The target was a nucleotide excision repair endonuclease from Oceanospirillales.

Target sequence: MESLEAIKREIESYHQNYRHSDLNPPNVSDIYNLFPKGELGGGENSWPSTWPNNGLPGVYFIFDEDLVLLYVGKAKNLGSRLSSYFKYASDRTCRVKDTSWRVKPHFLLTASVDRFFEAPSLEEYLIEKLQPSHNSIGVRG

Starting minibinder: HNLSKKQQKKADKLLDEVFKIVKKLTKDKKVIKIMKKRVNAAKDALGNSGKLKKELKIALKKFKEPFPDMPGPNVDIVQAIIEDLIALA

Structure prediction before any mutation:
Amino acid sequence: MESLEAIKREIESYHQNYRHSDLNPPNVSDIYNLFPKGELGGGENSWPSTWPNNGLPGVYFIFDEDLVLLYVGKAKNLGSRLSSYFKYASDRTCRVKDTSWRVKPHFLLTASVDRFFEAPSLEEYLIEKLQPSHNSIGVRG
Amino acid sequence: HNLSKKQQKKADKLLDEVFKIVKKLTKDKKVIKIMKKRVNAAKDALGNSGKLKKELKIALKKFKEPFPDMPGPNVDIVQAIIEDLIALA
Repeated sequence: MESLEAIKREIESYHQNYRHSDLNPPNVSDIYNLFPKGELGGGENSWPSTWPNNGLPGVYFIFDEDLVLLYVGKAKNLGSRLSSYFKYASDRTCRVKDTSWRVKPHFLLTASVDRFFEAPSLEEYLIEKLQPSHNSIGVRG
Repeated sequence: HNLSKKQQKKADKLLDEVFKIVKKLTKDKKVIKIMKKRVNAAKDALGNSGKLKKELKIALKKFKEPFPDMPGPNVDIVQAIIEDLIALA
């Protein structure tokens, strides 16, 4: 996907240009579907059993159903932040808790960093480079 | 007040789903064994709503112990099923 490739490219560029060469690159997760057809936690169009990079600091990316990037945010704990937006019911439906979304979230991915103090810098860099539509209107997290 | 036979059959199926999802969440045999025990205890209590509610609360506590910092869709679903069954009982 062009948006996913752009994210990977910009994260790599950020790492090469602004991070110490001894550090591992930010760990970019697979992209996950919040509303997979027919199954959970497996397959090509599934979402993860647990949130990607749970317990780690970093940045997260929210996309619409056409894989257009809606929002880039940062978190001290990526799993906790994603749970504040998305909660699953016993019938396996996803409830989107934040009503400020102008376009329905449909996909997500995360990228972890080593320390939370890196996350604001990476977030701002990615917002500048990728221009997500929802970041220009307010605070997400 | 006890669950109807229809409610008991639905709850039994949902408890099977809880265990199926637990097996997807972890390969830790200790966790799997504990949760199998708690699911079976809840299934054995389906005919007595007071006992069922007690067993479901124990199951929820035992589920949260290995997964307190593993939020995600499958953790949500297991918790939601057990909480819905507690409310039903």

All structures, and all judgments of whether a change helped or harmed binding, were computed rather than measured.

## Step 1: D76L

The binder's helix 4 residue D76 packed against the target's K87 and Y88, forming a salt bridge with K87 and a hydrogen bond to the Y88 backbone. Predicted affinity following D76L turned out far lower, and the starting design remained the current lead. No reliable complex emerged, plausibly because leucine could supply neither polar interaction.

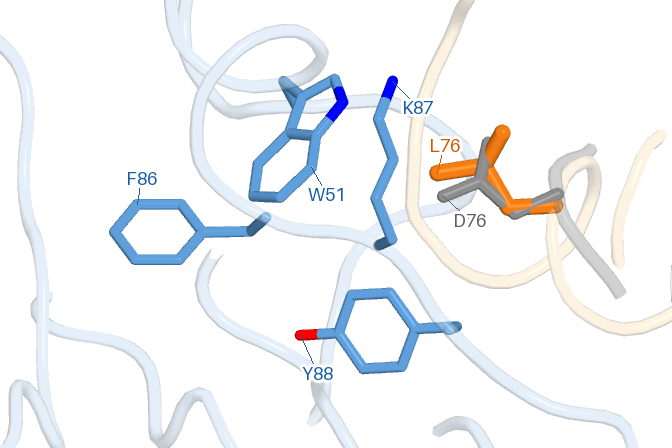
The binder's D76L change near target K87 and Y88, with the old side chain gray, the new one orange and target residues blue. Each close-up shows one of several predicted models, with close polar atoms joined by dashes; the description keeps to bonds found in a majority of the models.

## Step 2: P71V and D76Y

D76Y was paired with P71V, at a binder loop proline that lay against target W51, N54 and G79 and shared a backbone hydrogen bond with W51. Once both were introduced, the binder was predicted to bind far more loosely. Its placement was uncertain. Losing the aspartate may have sufficed, so valine could not be judged separately.

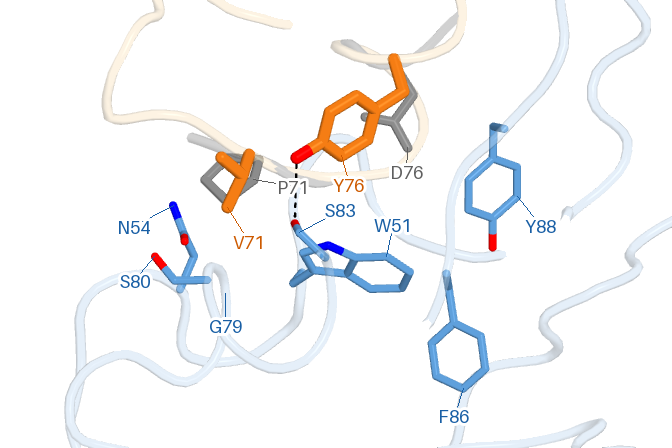
P71V and D76Y, with target W51, N54, G79 and Y88.

## Step 3: D76G

D76G removed the side chain that met target K87 and Y88. The variant's computed affinity sank far below the current lead's, again without a dependable binding mode. Since both large and minimal replacements fared badly, crowding alone was an unlikely explanation. Glycine may also have loosened the helix.

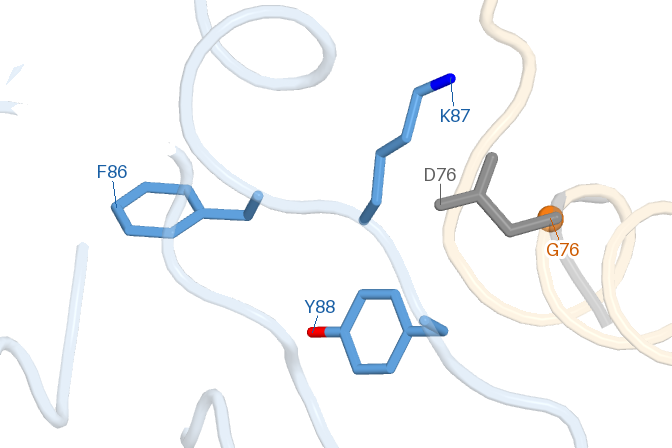
D76G, with target F86, K87 and Y88.

## Step 4: K24L and A80S

The binder's K24, in helix 1, only grazed target L40 and S49, while A80, in helix 4, rested on A89 and S90. Predicted affinity following K24L and A80S was essentially unchanged, and neither was kept. L24 packed against L40, and S80 added a hydrogen bond to the Y88 backbone, but together these contacts brought no evident benefit.

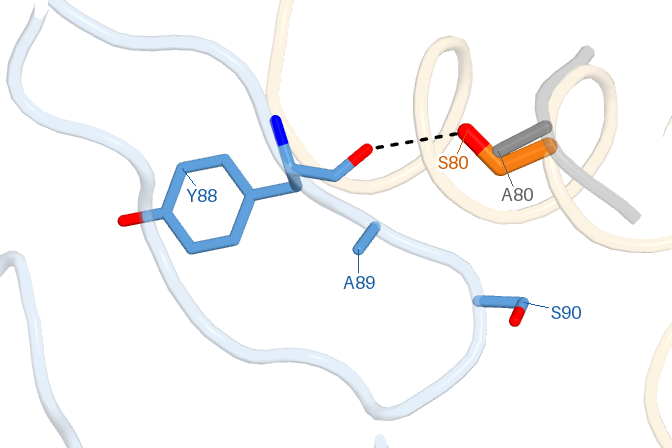
A80S, with target Y88, A89 and S90.

## Step 5: I77M

The binder's I77, in helix 4, nestled among target L40, W47, Y88 and R92. With I77M in place, the binder was expected to bind more loosely. Methionine lost the Y88 contact, although binder K20 gained a salt bridge to target E39. A flexible chain perhaps filled this site less well than branched isoleucine.

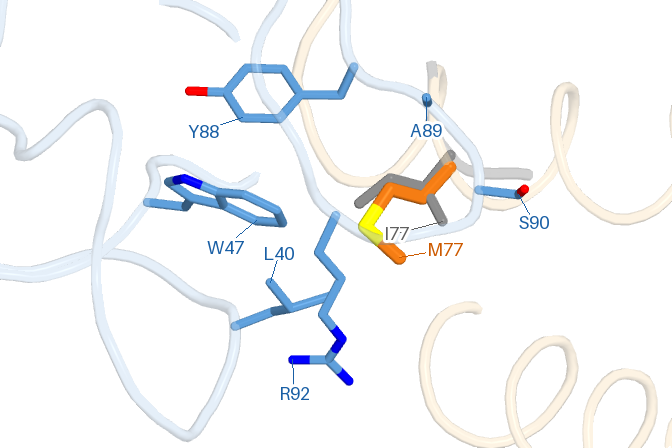
I77M, with target L40, W47, Y88 and R92.

## Step 6: L14R and N74D

The binder's L14, in helix 1, had no lasting target contact. N74, in helix 4, packed against target S49 and hydrogen-bonded to it, including backbone to backbone. The L14R and N74D variant's predicted affinity rose above that of the starting design, making it the current lead.

R14 reached the target's S90 backbone with a hydrogen bond, despite lying near the like charge of R92. D74 kept the S49 contacts and added a hydrogen bond to W47. Either new bond might have helped.

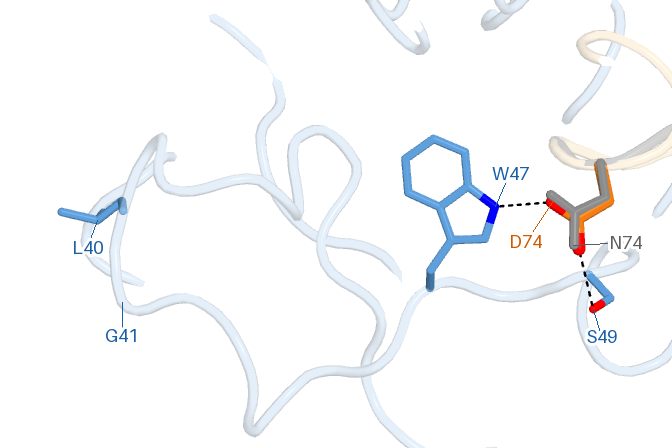
N74D, with target W47 and S49.

## Step 7: D74N and D76T

D74N reverted the binder residue bonded to target W47 and S49, while D76T replaced the partner of K87 and Y88. Modelled affinity following the pair turned out far lower, with no trustworthy complex. Because asparagine had been tolerated in the starting design, the uncharged threonine was the likelier cause.

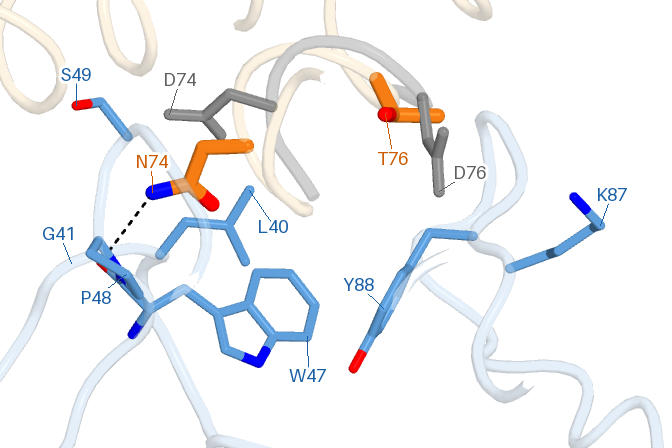
D74N and D76T, with target W47, S49, K87 and Y88.

## Step 8: I81K

The binder's I81, in helix 4, lay against target S90. Once I81K was introduced, the binder was predicted to hold the target more loosely. Lysine kept that packing and hydrogen-bonded to the S90 backbone, but binder R14 lost its own bond there. The two positive side chains may have competed for one site.

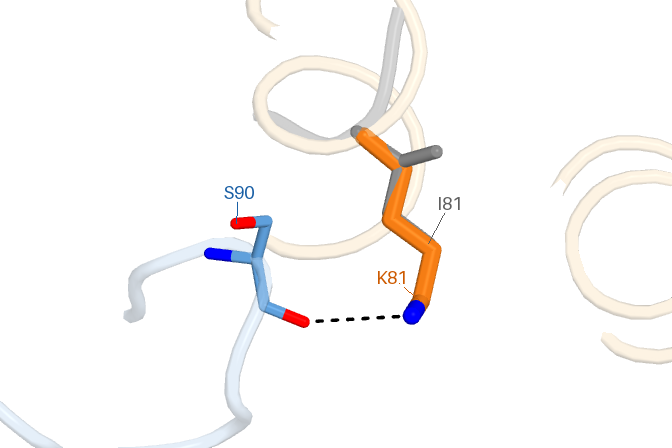
I81K, with target S90.

## Step 9: D76E

D76E lengthened the binder's acid facing target K87 and Y88 by one carbon. The variant's computed affinity fell below the current lead's. Glutamate still touched K87 and bonded to the Y88 backbone, but lost the salt bridge and the packing on Y88. Charge apparently preserved the binding mode, while length governed the fit.

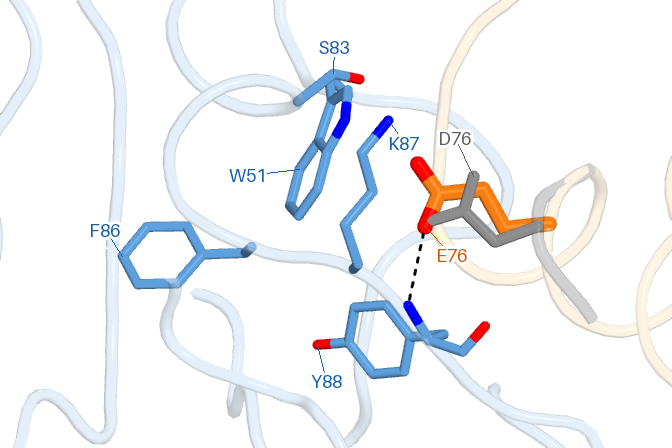
D76E, with target K87 and Y88.

## Step 10: P71Y

P71Y replaced the binder's loop proline beside target W51, N54 and G79. Predicted affinity turned out higher, and this variant became the current lead, retaining R14 and D74.

Tyrosine preserved the backbone bond with W51, added one to N54, and packed against the target's helical G79, S80 and S83. Its broad ring probably covered surface beyond proline's reach, outweighing the loss of binder L25's packing on S49 and binder D69's bond to N54.

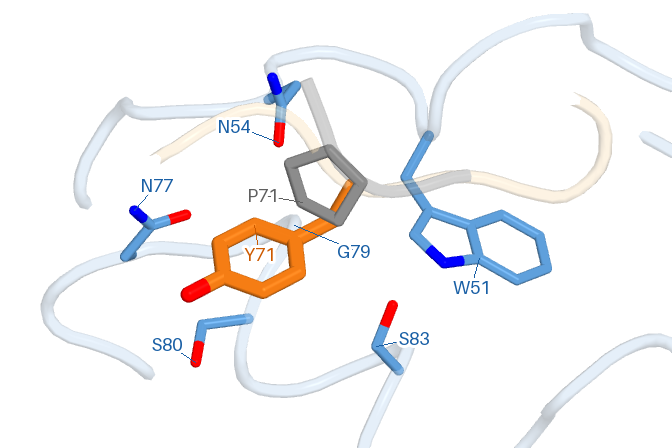
P71Y, with target W51, N54, G79, S80 and S83.

## Step 11: E17D and L25Y

In the binder's helix 1, E17 formed a salt bridge with target R92, and L25 brushed S49 and T50. With E17D and L25Y, the binder was expected to bind more loosely. Y25 packed against T50 and binder I77 regained contact with Y88, but D17 held no stable contact. Aspartate was probably too short to reach R92, though tyrosine may have shared the cost.

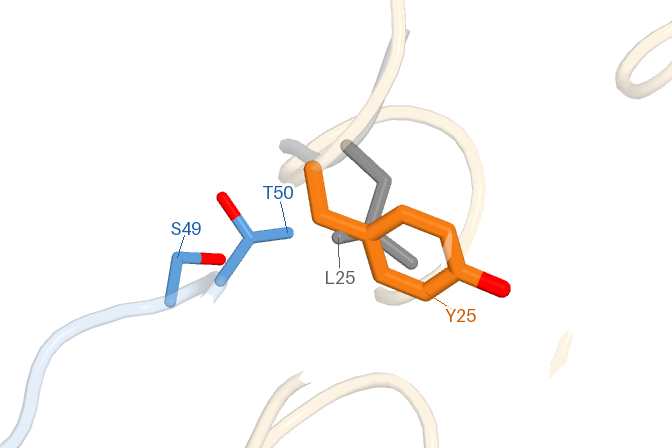
L25Y, with target S49 and T50.

## Step 12: D69N and I77E

The binder's loop residue D69 skimmed target N54 and N77, while I77 now rested on W47 and R92. The D69N and I77E variant's predicted affinity sank far below the current lead's. N69 made a backbone hydrogen bond to N54, E77 a salt bridge with R92, and binder D74 regained its bond to W47. Position 77 no longer packed on W47, however, suggesting that the new polar contacts could not replace hydrophobic ones.

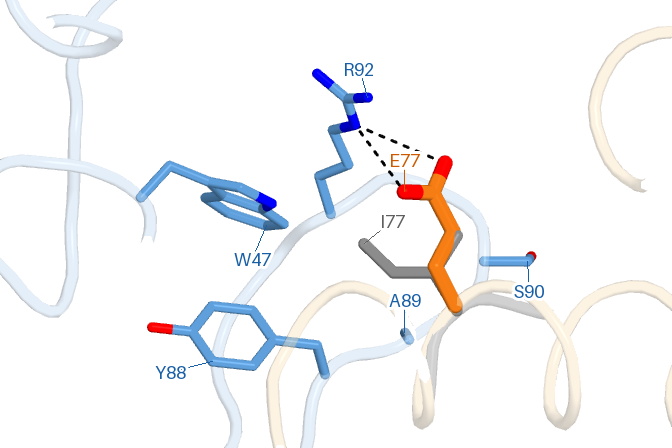
I77E, with target W47 and R92.

## Step 13: L25Y and I77M

L25Y, at the binder's light contact with target S49 and T50, was combined with I77M, facing W47 and R92. Computed affinity turned out far lower. Y25 lay against T50, and M77 touched W47, S90 and R92. These contacts did not explain the drop, although both changes had appeared in earlier setbacks.

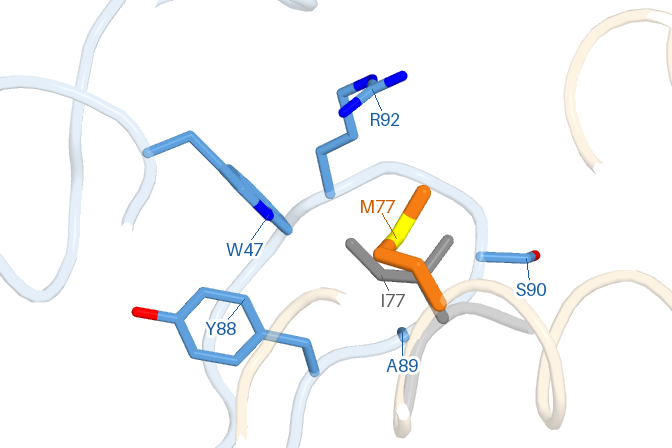
I77M, with target W47, S90 and R92.

## Step 14: R14I and I77T

The binder's R14 bonded to the target's S90 backbone, and I77 packed on W47 and R92. Once R14I and I77T were introduced, the binder was predicted to bind far more loosely. I14 had no persistent contact and the smaller T77 only grazed the target, though binder L25 regained its packing on S49. Both the lost bond and the thinner packing may have mattered.

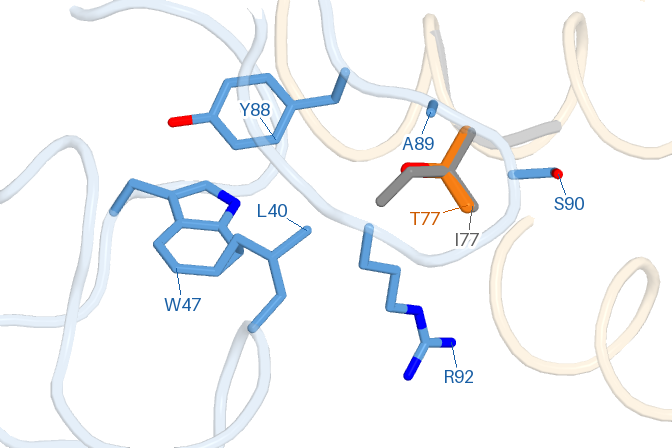
I77T, with target W47, Y88 and R92.

## Step 15: D76E

D76E was tried in the Y71 background, where the binder's D76 packed on target K87 and Y88 and bonded to the Y88 backbone, now without a salt bridge. The variant's modelled affinity dropped below the current lead's. E76 added a hydrogen bond to S83, and binder L25 again met S49. As before, glutamate gave up packing on Y88, pointing to fit as the likely cause.

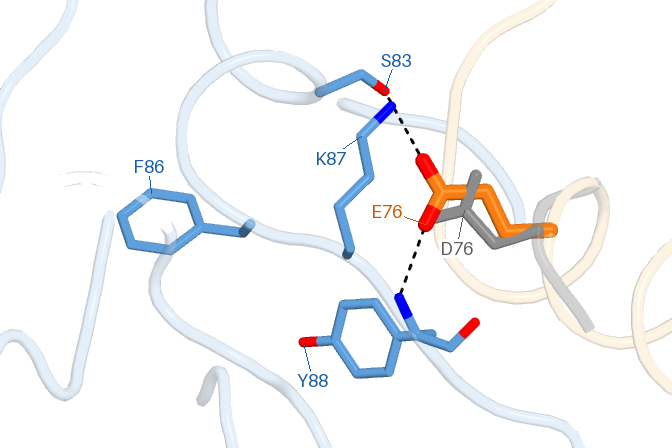
D76E, with target S83, K87 and Y88.

## Step 16: P73M

The binder's P73, in helix 4, sat among target W47, P48, T50, W51 and Y88. Predicted affinity following P73M turned out lower. Methionine gained a backbone hydrogen bond with S49 but kept packing only on W47 and Y88. Proline's compact ring probably suited this aromatic pocket better.

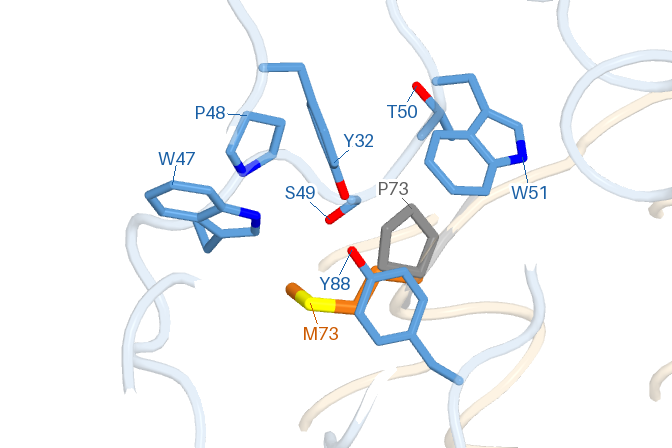
P73M, with target W47, S49, W51 and Y88.

## Step 17: P73V and I81A

P73V altered the same pocket-filling binder residue, and I81A shortened the one lying on target S90. With both, the binder was expected to bind far more loosely. V73 bonded to the S49 backbone but lost P48 and T50, A81 scarcely reached S90, and binder E17 lost its salt bridge with R92. Reduced packing at either position could have contributed.

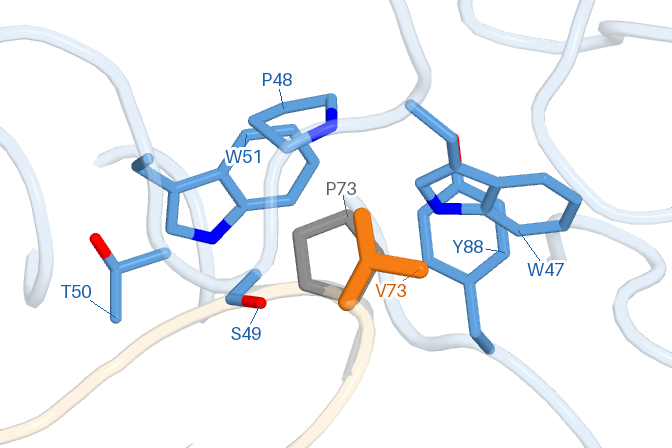
P73V, with target W47, S49, W51 and Y88.

## Step 18: R14L and P73I

R14L reverted the binder's partner for the target's S90 backbone, while P73I replaced the proline among W47, W51 and Y88. The variant's computed affinity sank far below the current lead's. L14 made no lasting contact. I73 bonded to the S49 backbone and kept most of the pocket, losing T50. The missing arginine bond and the loss of proline's rigidity were both plausible causes.

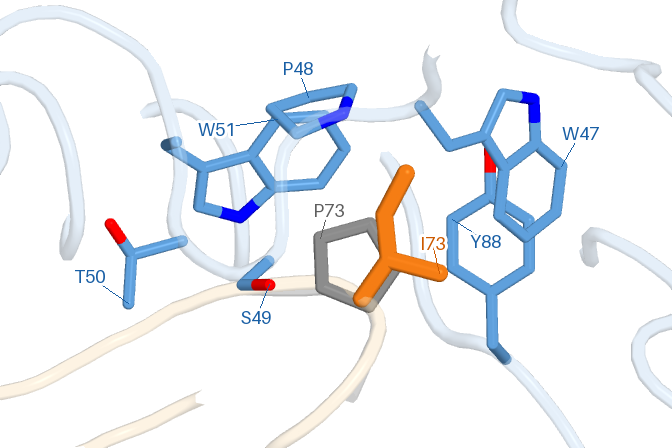
P73I, with target W47, P48, S49, W51 and Y88.

## What the predictions favored

The best design came from step 10 and carried L14R, P71Y and N74D. It had a confidently modelled interface and was predicted to bind far better than the starting design.

Final sequence: HNLSKKQQKKADKRLDEVFKIVKKLTKDKKVIKIMKKRVNAAKDALGNSGKLKKELKIALKKFKEPFPDMYGPDVDIVQAIIEDLIALA

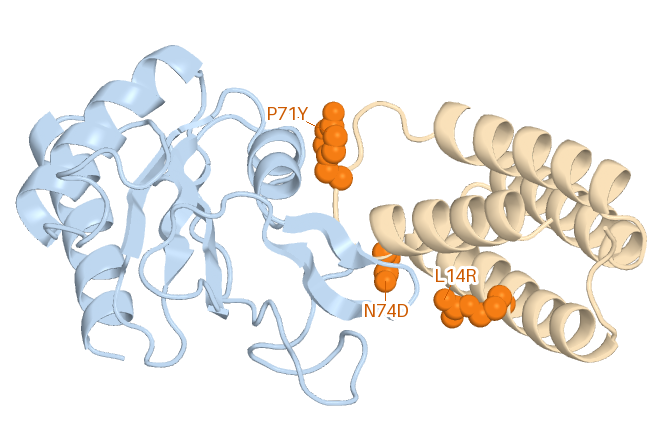
The final complex, with the target pale blue, the binder pale orange and the side chains that differ from the start as orange spheres.

The predictions favored an interface built on the binder's helix 4 and the preceding loop. Position 76 called for a short acid, aspartate, against target K87 and Y88. Proline suited position 73 in the aromatic pocket, isoleucine suited position 77 against W47 and R92, and tyrosine at 71 improved on proline by the target's G79, S80 and S83.

Around this core, binder R14 and D74 were favored as a pair, bonding to target S90 and S49 respectively. Glutamate at 17 had the length to reach R92, isoleucine at 81 covered S90, and position 80 tolerated alanine or serine.

The predictions argued against uncharged or longer residues at 76, flexible or polar ones at 77, replacing P73, and lysine at 81 alongside R14. Extra hydrogen bonds or salt bridges generally did not compensate for lost packing.